# A minibinder against a calcineurin-like phosphoesterase

The target is a calcineurin-like phosphoesterase superfamily protein from an unclassified Butyrivibrio, possibly a single domain of it. The binder has 73 residues. All structures and binding effects described here are predicted by computation, not measured in a laboratory.

Target sequence: MNYYTSDLHFECQEIFDRTNRPFKDLDEMKDVIIRNINETVSPNDTLYILGDIACADYDPTIELKEMNCAKVLIKGNHDARWMHHRHFRHQFEEIHSIKAVRENDTKIVLCHYPLAEWDGYWKGYWHFYGHIHNSTEGASLIMSKIKRTVNVGVDVNEFKPKTAAELMNIRKD

Starting design: MKKKYRKANKPGGLQLLEPKLNENGEPQITFLFNIQGKDELFSVEVTFPAKTTPDEILEEARKIIAEVKKELQ

Structure prediction before any mutation:
């Protein structure tokens, strides 16, 4: 089974503060997020992380090893530095900038960034994205007008990974 | 309303850029729209009067996306 999340931002005080994350500190946040992953995603399941795993200057390889599942990365703007590091890359089954997955009788285009249009848009295919966190302005307003788009970031998903069915049910259009 | 678009030289997502005044002192807003290409993303920067509604912005984005796709064929 596939699970989706994004924008974990381990060790990122700026994001922690800006998004008003409801934890005591960065260490509690990390512990809760990893625990939620391990309690939700089984070792035989796949976790799609739609980017921004940690602060750009922090190597999250240890945290990735603590996640007891297969992992696929869809790259975000904070992950670029670690693409040249073998120990980081080896944590993932696949690494992409953009990827389509088949879920039941539809497809979902995965990208860290919100897209205004994607391959299969006119066929009724879905788009899952991160990047904008819990913002209610700008891009969030535009994306609310585009059917079949879902924000998979932790800030709007109770800091838990979710299935495509759960995410699609949030966006009933 | 003036349109500018370019190939993405860095991924920015769908963003609201810093508001500015035009040459007549009228407030403007600018969005970057990302469009999926075959192997890459393209960004389109579009500037609107600040009073432009989200529905109007999206409708114009659809036109711009169609234009960009024709150029890529």
């Amino acid at each position: 089974m596939n699970y989706y999340t994004s924008d974990l931002h381990f060790e990122c005080q700026e994001i922690f503060d800006r998004t008003n994350r409801p934890f005591k500190d960065l260490d509690e946040m990390k512990d809760v997020i990893i625990r939620n992953i391990n309690e939700t995603v089984s070792p035989n399941d796949t976790l799609y992380i739609l980017g921004d795993i940690a602060c750009a200057d922090y190597d999250p390889t240890i945290e990735l090893k603590e996640m007891n599942c297969a992992k696929v990365l869809i790259k975000g703007n904070h992950d670029a530095r670690w693409m040249h590091h073998r120990h980081f890359r080896h944590q993932f089954e696949e690494i992409h900038s953009i990827k389509a997955v088949r879920e039941n009788d539809t497809k979902i285009v995965l990208c860290h960034y919100p897209l205004a249009e994607w391959d299969g848009y006119w066929k009724g295919y879905w788009h899952f994205y991160g990047h904008i966190h819990n913002s209610t302005e700008g891009a969030s307003l535009i994306m609310s007008k585009i059917k079949r788009t879902v924000n998979v970031g932790v800030d709007v998903n109770e800091f838990k990974p979710k299935t495509a069915a759960e995410l699609m049910n949030i966006r009933k259009d | 309303m003036k349109k500018k678009y370019r190939k993405a030289n860095k991924p920015g997502g769908l963003q609201l850029l810093e508001p500015k005044l035009n040459e007549n002192g009228e407030p403007q807003i600018t969005f970057l729209f990302n469009i999926q290409g075959k192997d890459e993303l393209f960004s389109v920067e579009v500037t609107f009067p600040a009073k432009t509604t989200p529905d109007e912005i999206l409708e114009e984005a659809r036109k711009i996306i169609a234009e960009v796709k024709k150029e890529l064929q």

The starting design sits across two neighboring parts of the target: a loop running from Tyr113 to Asp119, and a helical patch around Ala139, Ile142 and Met143. The binder's Leu14 and Phe31 cover the patch, while its Asn34, Gln36 and Leu41 lie along the loop. From the binder's helix 1, Arg62 and Lys69 form salt bridges with the target's Glu117, and Asp55 forms one with Lys145.

Each design below mutates the template, meaning the best design so far, and is compared with it. Mutated positions belong to the binder, and the residues they contact belong to the target.

## The binder's loops

Design 1 combines Q36L and I65M. Gln36 lies against Ile98 and Asp119 and hydrogen bonds to the Asp119 backbone, while Ile65, in helix 1, touches Glu117. Predicted affinity decreases, and the binder cannot be placed reliably. Leucine cannot make a side-chain hydrogen bond and may suit this polar spot poorly, but either mutation could be responsible.

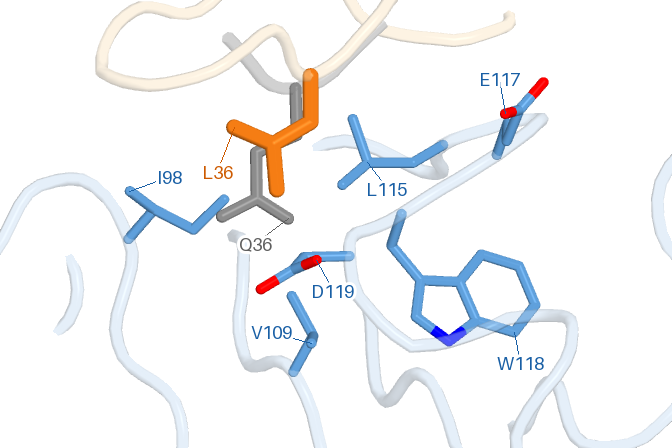
Q36L near the target's Ile98 and Asp119, with the old side chain in gray, the new one in orange and target residues in blue. Dashes in these pictures mark polar contacts in a single prediction; some don't hold up in repeat predictions, and the text doesn't count them.

Design 2 pairs N34L with Q36N, which shortens the same glutamine. Asn34 touches Leu115 and shares a backbone hydrogen bond with Ala116. This design ranks lower, again with an uncertain binding mode. Changing both residues may unsettle the loop that presents them.

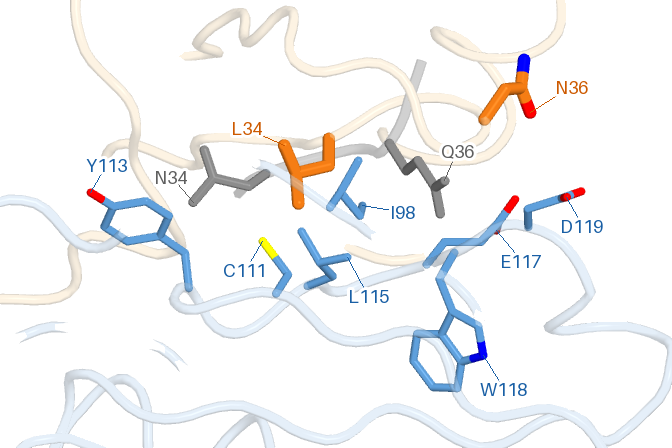
N34L and Q36N, overlaid on the template's pose, near the target's Leu115, Glu117 and Asp119.

In design 3, the mutations are Q15V and L41M. Gln15 only grazes His131 and Ala139, and Leu41 rests against Leu115. Predicted affinity is essentially unchanged, and the template stays. Val15 meets Gly138 and Ala139, and Met41 moves to Tyr113, but the binder's Leu14 loses Ile142. The nonpolar gains and losses may simply cancel.

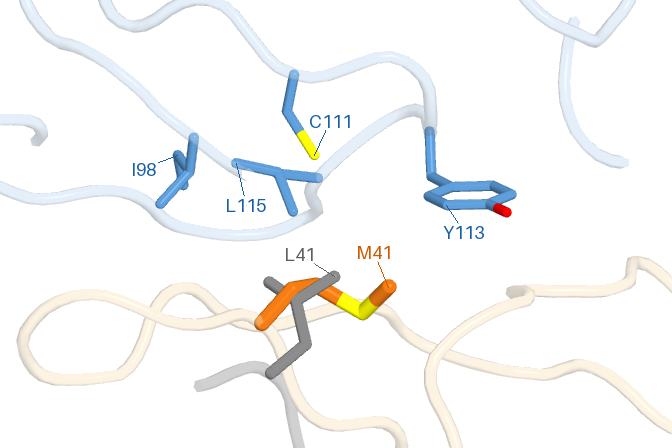
L41M beside the target's Tyr113 and Leu115.

Design 4 introduces G12A and Q36A. Gly12 makes a backbone hydrogen bond to His131, and Gln36 has its contacts with Ile98 and Asp119. Predicted affinity increases greatly, and this design becomes the template. Ala12 has no consistent partner in this model and Ala36 touches only Asp119, but the whole binder shifts. Its Leu17 takes over from Leu14 at Ala139, Ile142 and Met143, and its Ile29 also reaches Ile142. Along the target loop, the binder's Leu32 now pairs with the Ala116 backbone and Asn34 with that of Glu117. The gain probably comes from this new alignment, though neither alanine can be credited alone.

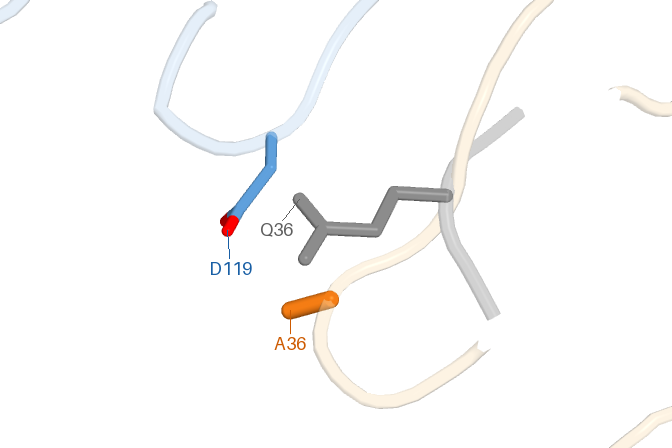
Q36A beside the target's Asp119, with the earlier binder overlaid on the new pose.

## Strand 3 and the loop around Leu17

Design 5 carries P19V and F33H. Pro19 touches Gly138, and Phe33, in strand 3, lies against Glu117. It ranks far lower and has no dependable placement on the target. Losing proline's rigidity could loosen the loop, and the more polar histidine could be a poor substitute for phenylalanine.

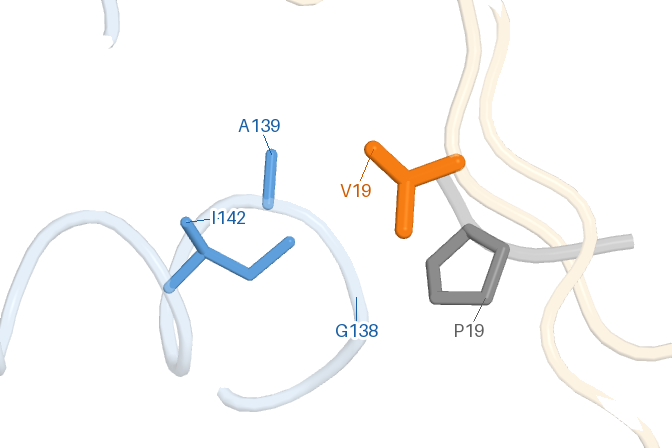
P19V near the target's Gly138, Ala139 and Ile142.

In design 6, L17H and F31Q make two nonpolar residues polar. Leu17 sits among Pro114, Ala139, Ile142 and Met143 and hydrogen bonds to Ala139 backbone to backbone, while Phe31 touches Ala116. Predicted affinity decreases. The binder shifts, leaving His17 without a lasting contact and Gln31 against Ile142. New contacts form elsewhere, including a hydrogen bond to the Pro114 backbone, but the binder's Ile29 and Leu32 lose their packing. Polar side chains are probably a poor match for this greasy surface.

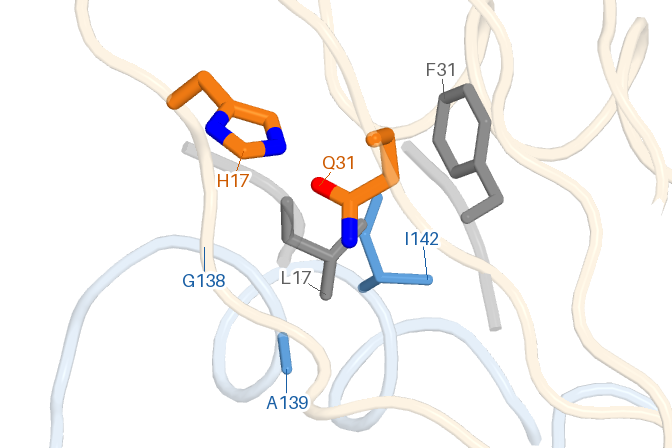
L17H and F31Q near the target's Ala139 and Ile142, with the earlier binder overlaid on the new pose.

Design 7 makes the single mutation F33K, replacing the ring that lies against Glu117. Predicted affinity decreases sharply, and no clear binding mode emerges. Although lysine could in principle pair with the glutamate, the position seems to need a large nonpolar group, perhaps partly to support the binder's own fold. That reading also fits the histidine in design 5.

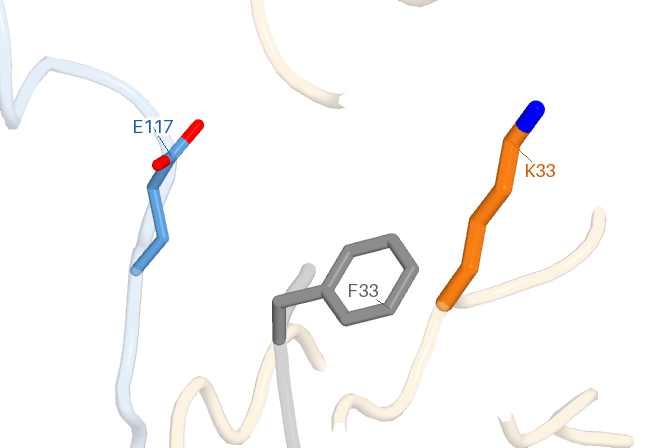
F33K beside the target's Glu117, overlaid on the template's pose.

## Helix 1 and the loop contacts on either side

Design 8 joins L17W, at the leucine in the nonpolar patch, with R62N. Arg62 forms a salt bridge with Glu117, hydrogen bonds to Tyr121 and the Ala116 backbone, and lies against Tyr121 and Trp122. The design ranks much lower. Trp17 keeps the leucine's packing partners, adds Leu115 and Ala116, and hydrogen bonds to the Pro114 backbone. Asn62, however, only brushes Tyr121. The lost arginine network is the likelier cause, although the bulky tryptophan may contribute.

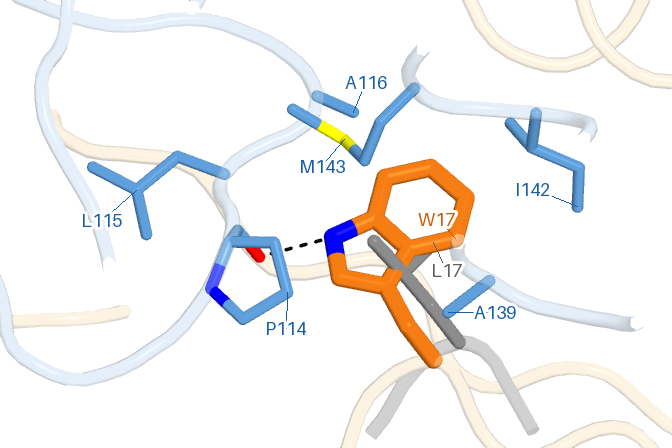
L17W among the target's Pro114, Ala139, Ile142 and Met143.

Design 9 combines A36E, where alanine touches Asp119, with R62K, which keeps the arginine's positive charge. There is a large decrease in predicted affinity. Glu36 gains a salt bridge with Lys123 but sits close to the like-charged Asp119. Lys62 hardly reaches Tyr121 and loses the other contacts, while the binder's Ile29 leaves Ile142 and its Leu32 leaves Leu115. Charge alone seems unable to replace arginine's flat guanidinium group, which can donate hydrogen bonds in several directions. Repulsion at position 36 may add to the loss.

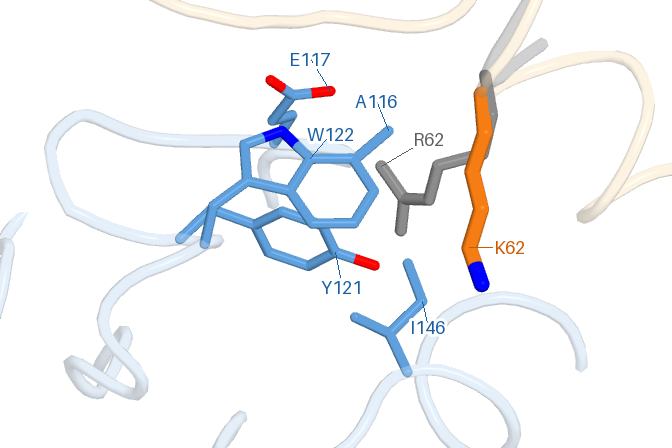
R62K near the target's Ala116, Glu117, Tyr121 and Trp122.

## The nonpolar contacts

Design 10 uses F31W alone to enlarge the ring that touches Ala116. It ranks lower. The binder shifts and Trp31 settles on Gly138, Ala139 and Ile142, while the binder's Leu17 loses Ala139 and Met143 and its Ile29 loses Ile142. The larger ring appears to compete with its own neighbors for the patch.

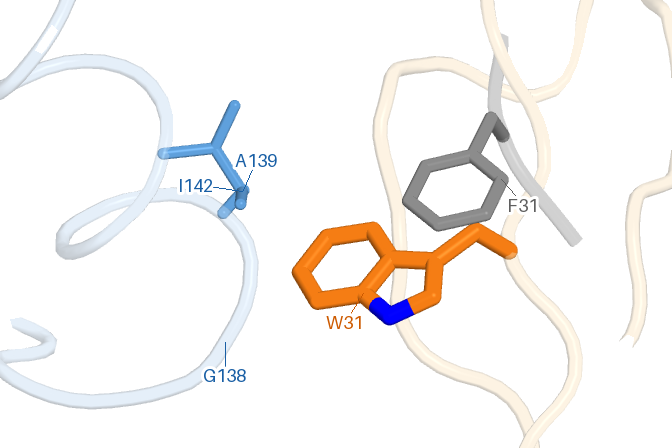
F31W against the target's Gly138, Ala139 and Ile142, with the earlier binder overlaid on the new pose.

The mutations in design 11 are L16A and N34L. Leu16 rests on Tyr113. Asn34 touches Ile98 and Trp118 and hydrogen bonds to the backbones of Glu117 and Asp119. Predicted affinity decreases. Ala16 loses touch with the target, and Leu34 moves to Tyr113 and Leu115, pairing with the Ala116 backbone. The binder's Leu14 returns to Ala139 as Leu17 withdraws. This resembles the starting alignment, perhaps because Leu34 favors the more nonpolar site and Ala16 no longer holds Tyr113.

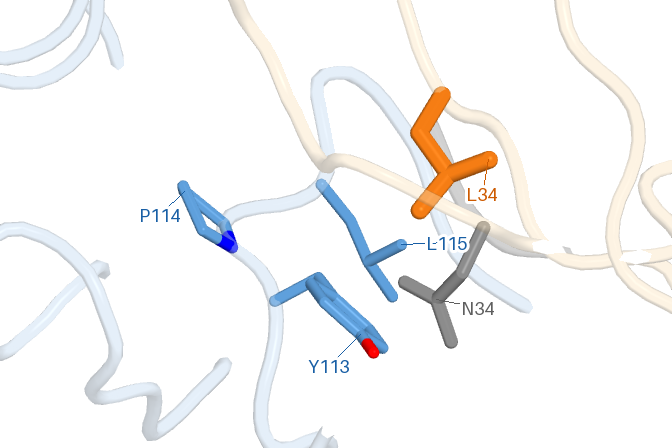
N34L near the target's Tyr113, Pro114 and Leu115, with the earlier binder overlaid on the new pose.

Design 12 changes adjacent leucines with L16R and L17M, the first lying on Tyr113 and the second in the patch around Ile142. It ranks far lower, and its position on the target is unresolved. A charged arginine and a flexible methionine may fit these surfaces less snugly than the leucines, but their effects cannot be separated.

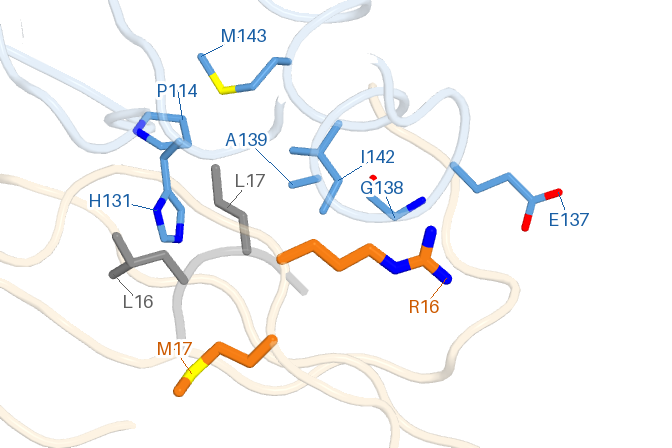
L16R and L17M, overlaid on the template's pose, near the target's Pro114, Ala139, Ile142 and Met143.

Design 13 alters strand 3 with I29F and L32R. Ile29 touches Ile142, while Leu32 lies against Tyr113 and Leu115 and pairs with the Ala116 backbone. Predicted affinity decreases steeply, with no trustworthy model of the complex. Arginine would bring a charge into a nonpolar contact, and phenylalanine may crowd the neighboring patch.

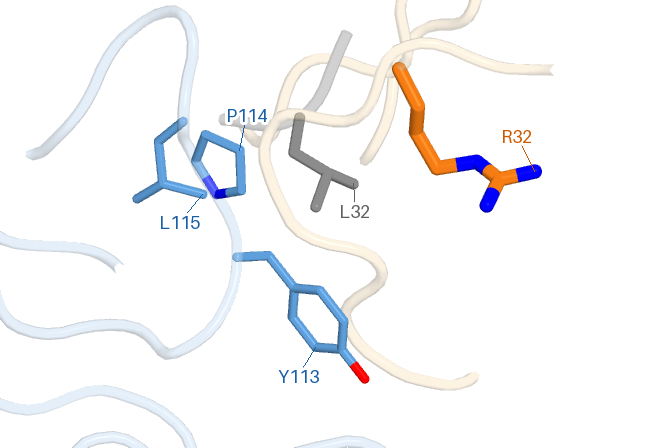
L32R near the target's Tyr113, Pro114 and Leu115, overlaid on the template's pose.

## The rim and the charged contacts

Design 14 has one mutation, G13K, at a loop glycine with no regular target partner. Predicted affinity increases, and the lysine is carried into the new template. Lys13 has no regular partner either, and the binder's Asp55 loses its packing against Lys145 while keeping the salt bridge. The contacts do not explain the gain; replacing glycine may make the loop less flexible.

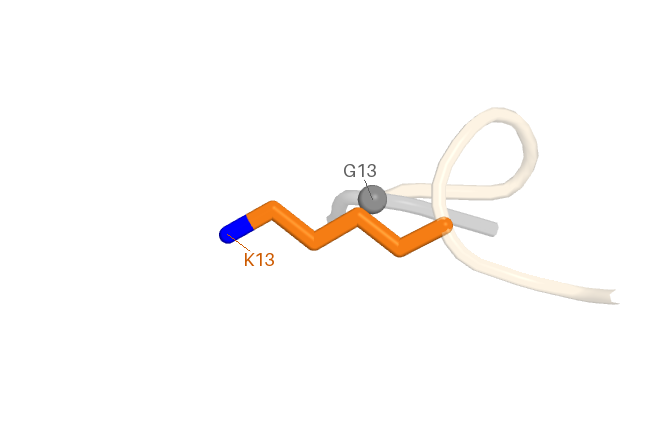
G13K, with no target residue close enough to be drawn.

Design 15 combines A12P and R62G. In the current template Ala12 touches Asn77, and Arg62 retains its network with Ala116, Glu117, Tyr121 and Trp122. The design ranks much lower. Neither new residue holds a contact with the target. Glycine removes the whole network and tends to weaken helices, which could account for the loss, though the proline may also distort its loop.

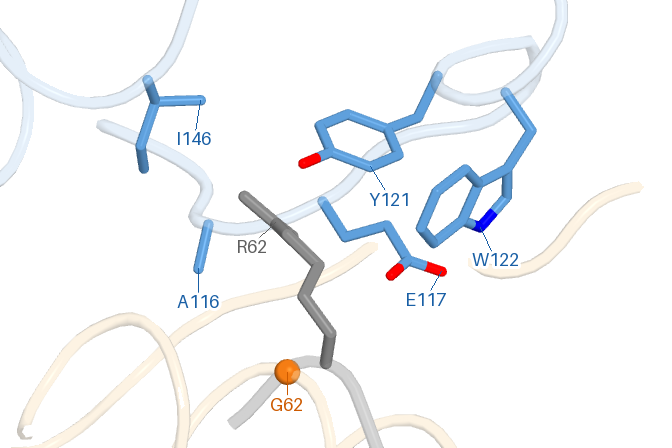
R62G near the target's Ala116, Glu117, Tyr121 and Trp122.

Design 16 brings together N34V and A36N. Asn34 lies by Ile98 and Trp118 and bonds to the Glu117 and Asp119 backbones, while Ala36 touches Asp119. Predicted affinity decreases greatly, and the binding mode becomes uncertain. Like leucine, valine offers no polar side-chain group at position 34, and asparagine may be too large at position 36. Either could disturb the pairing with the target loop.

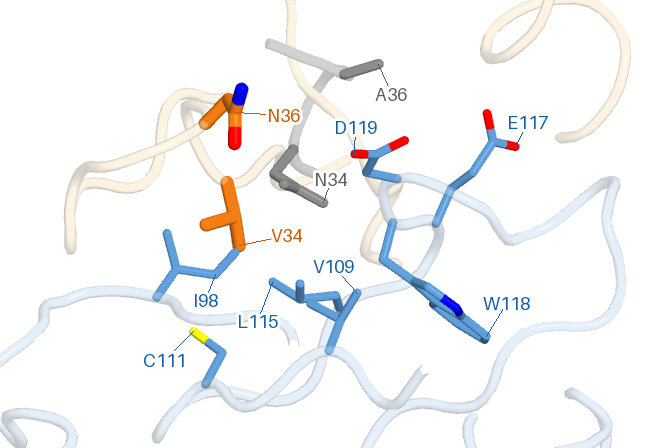
N34V and A36N, overlaid on the template's pose, near the target's Ile98, Trp118 and Asp119.

In design 17, P11D alone replaces a loop proline that rests on Tyr113. The result ranks lower. Asp11 finds no stable partner, so the likely cost is the loss of a ring-against-ring contact, possibly along with some loop rigidity.

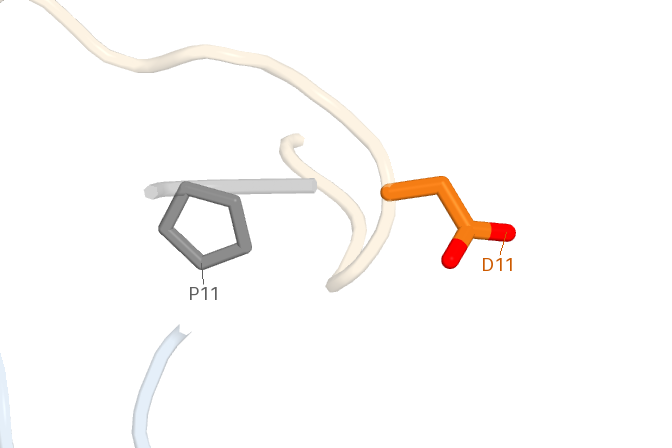
P11D, with the earlier binder overlaid on the new pose and no target residue near enough to be drawn.

Design 18 pairs N34K with D55E. Asn34 makes its contacts with Ile98 and the stretch from Glu117 to Asp119, and Asp55, in helix 1, forms a salt bridge with Lys145. Predicted affinity increases, and both mutations are kept. Lys34 preserves the Ile98 contact and the backbone bond to Glu117, and gains a salt bridge with Asp119. Glu55 still pairs with Lys145. Elsewhere, the binder's Glu18 reaches Ala139 and its Pro54 reaches Leu141, while Ala36 and Leu41 lose their packing against Asp119 and Cys111, respectively. Lysine's long nonpolar stem and charged tip plausibly suit a site between an isoleucine and an aspartate, but Glu55 may share the credit.

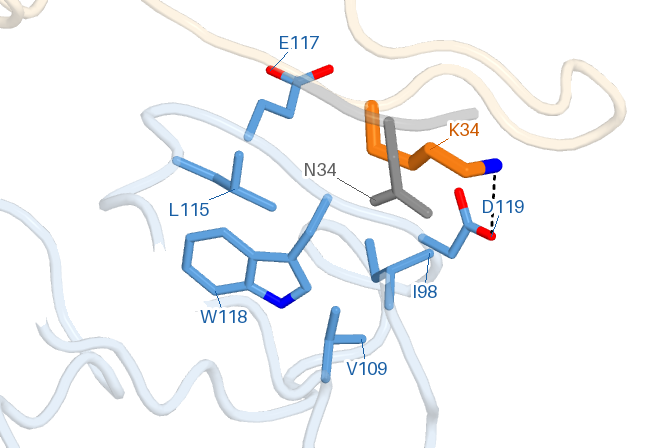
N34K beside the target's Ile98, Glu117 and Asp119.

## The resulting complex

Design 18 is the best overall. It carries G12A, G13K, N34K, Q36A and D55E, ranks far higher than the starting design, and has a confidently predicted interface.

Final design: MKKKYRKANKPAKLQLLEPKLNENGEPQITFLFKIAGKDELFSVEVTFPAKTTPEEILEEARKIIAEVKKELQ

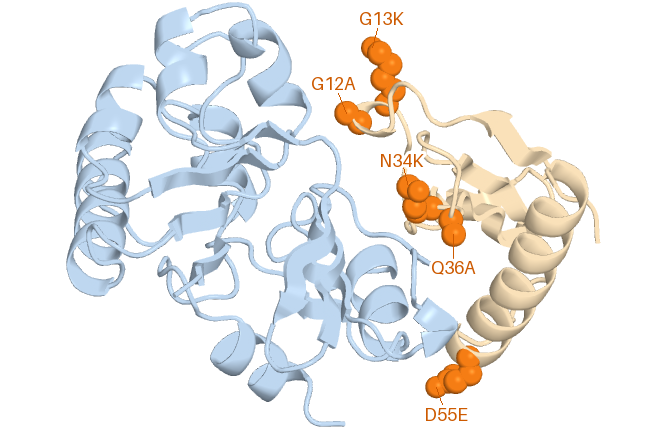
The whole final complex, with the target in pale blue, the binder in pale orange and side chains that differ from the start as orange spheres.

## What this target wants from a binder

The predictions favor a binder that runs along the target's loop while covering the nonpolar patch beside it. Binder positions 32 and 34 pair with the backbones of Ala116 and Glu117, and Leu17 sits among Pro114, Ala139, Ile142 and Met143. Nonpolar residues support this alignment: Pro11, Leu16 and Leu32 at the target's Tyr113, and Phe31 and Phe33 at Ala116 and Glu117.

Around these contacts, the predictions favor complementary charges. Arginine at binder position 62 engages Glu117, Ala116, Tyr121 and Trp122 together, and every design that replaces it ranks far lower, although each also carries another mutation. The best design has lysine at 34 facing Asp119, lysine at 69 facing Glu117 and glutamate at 55 facing Lys145. It also has small alanines at 12 and 36, and lysine in place of glycine at 13, whose predicted benefit comes without a direct contact.

The clearest things to avoid, each tested alone, are lysine at 33, tryptophan at 31 and aspartate at 11. Paired mutations also argue, less directly, against polar side chains at 17 and 32, leucine or valine at 34, and an acidic residue at 36 next to the target's Asp119.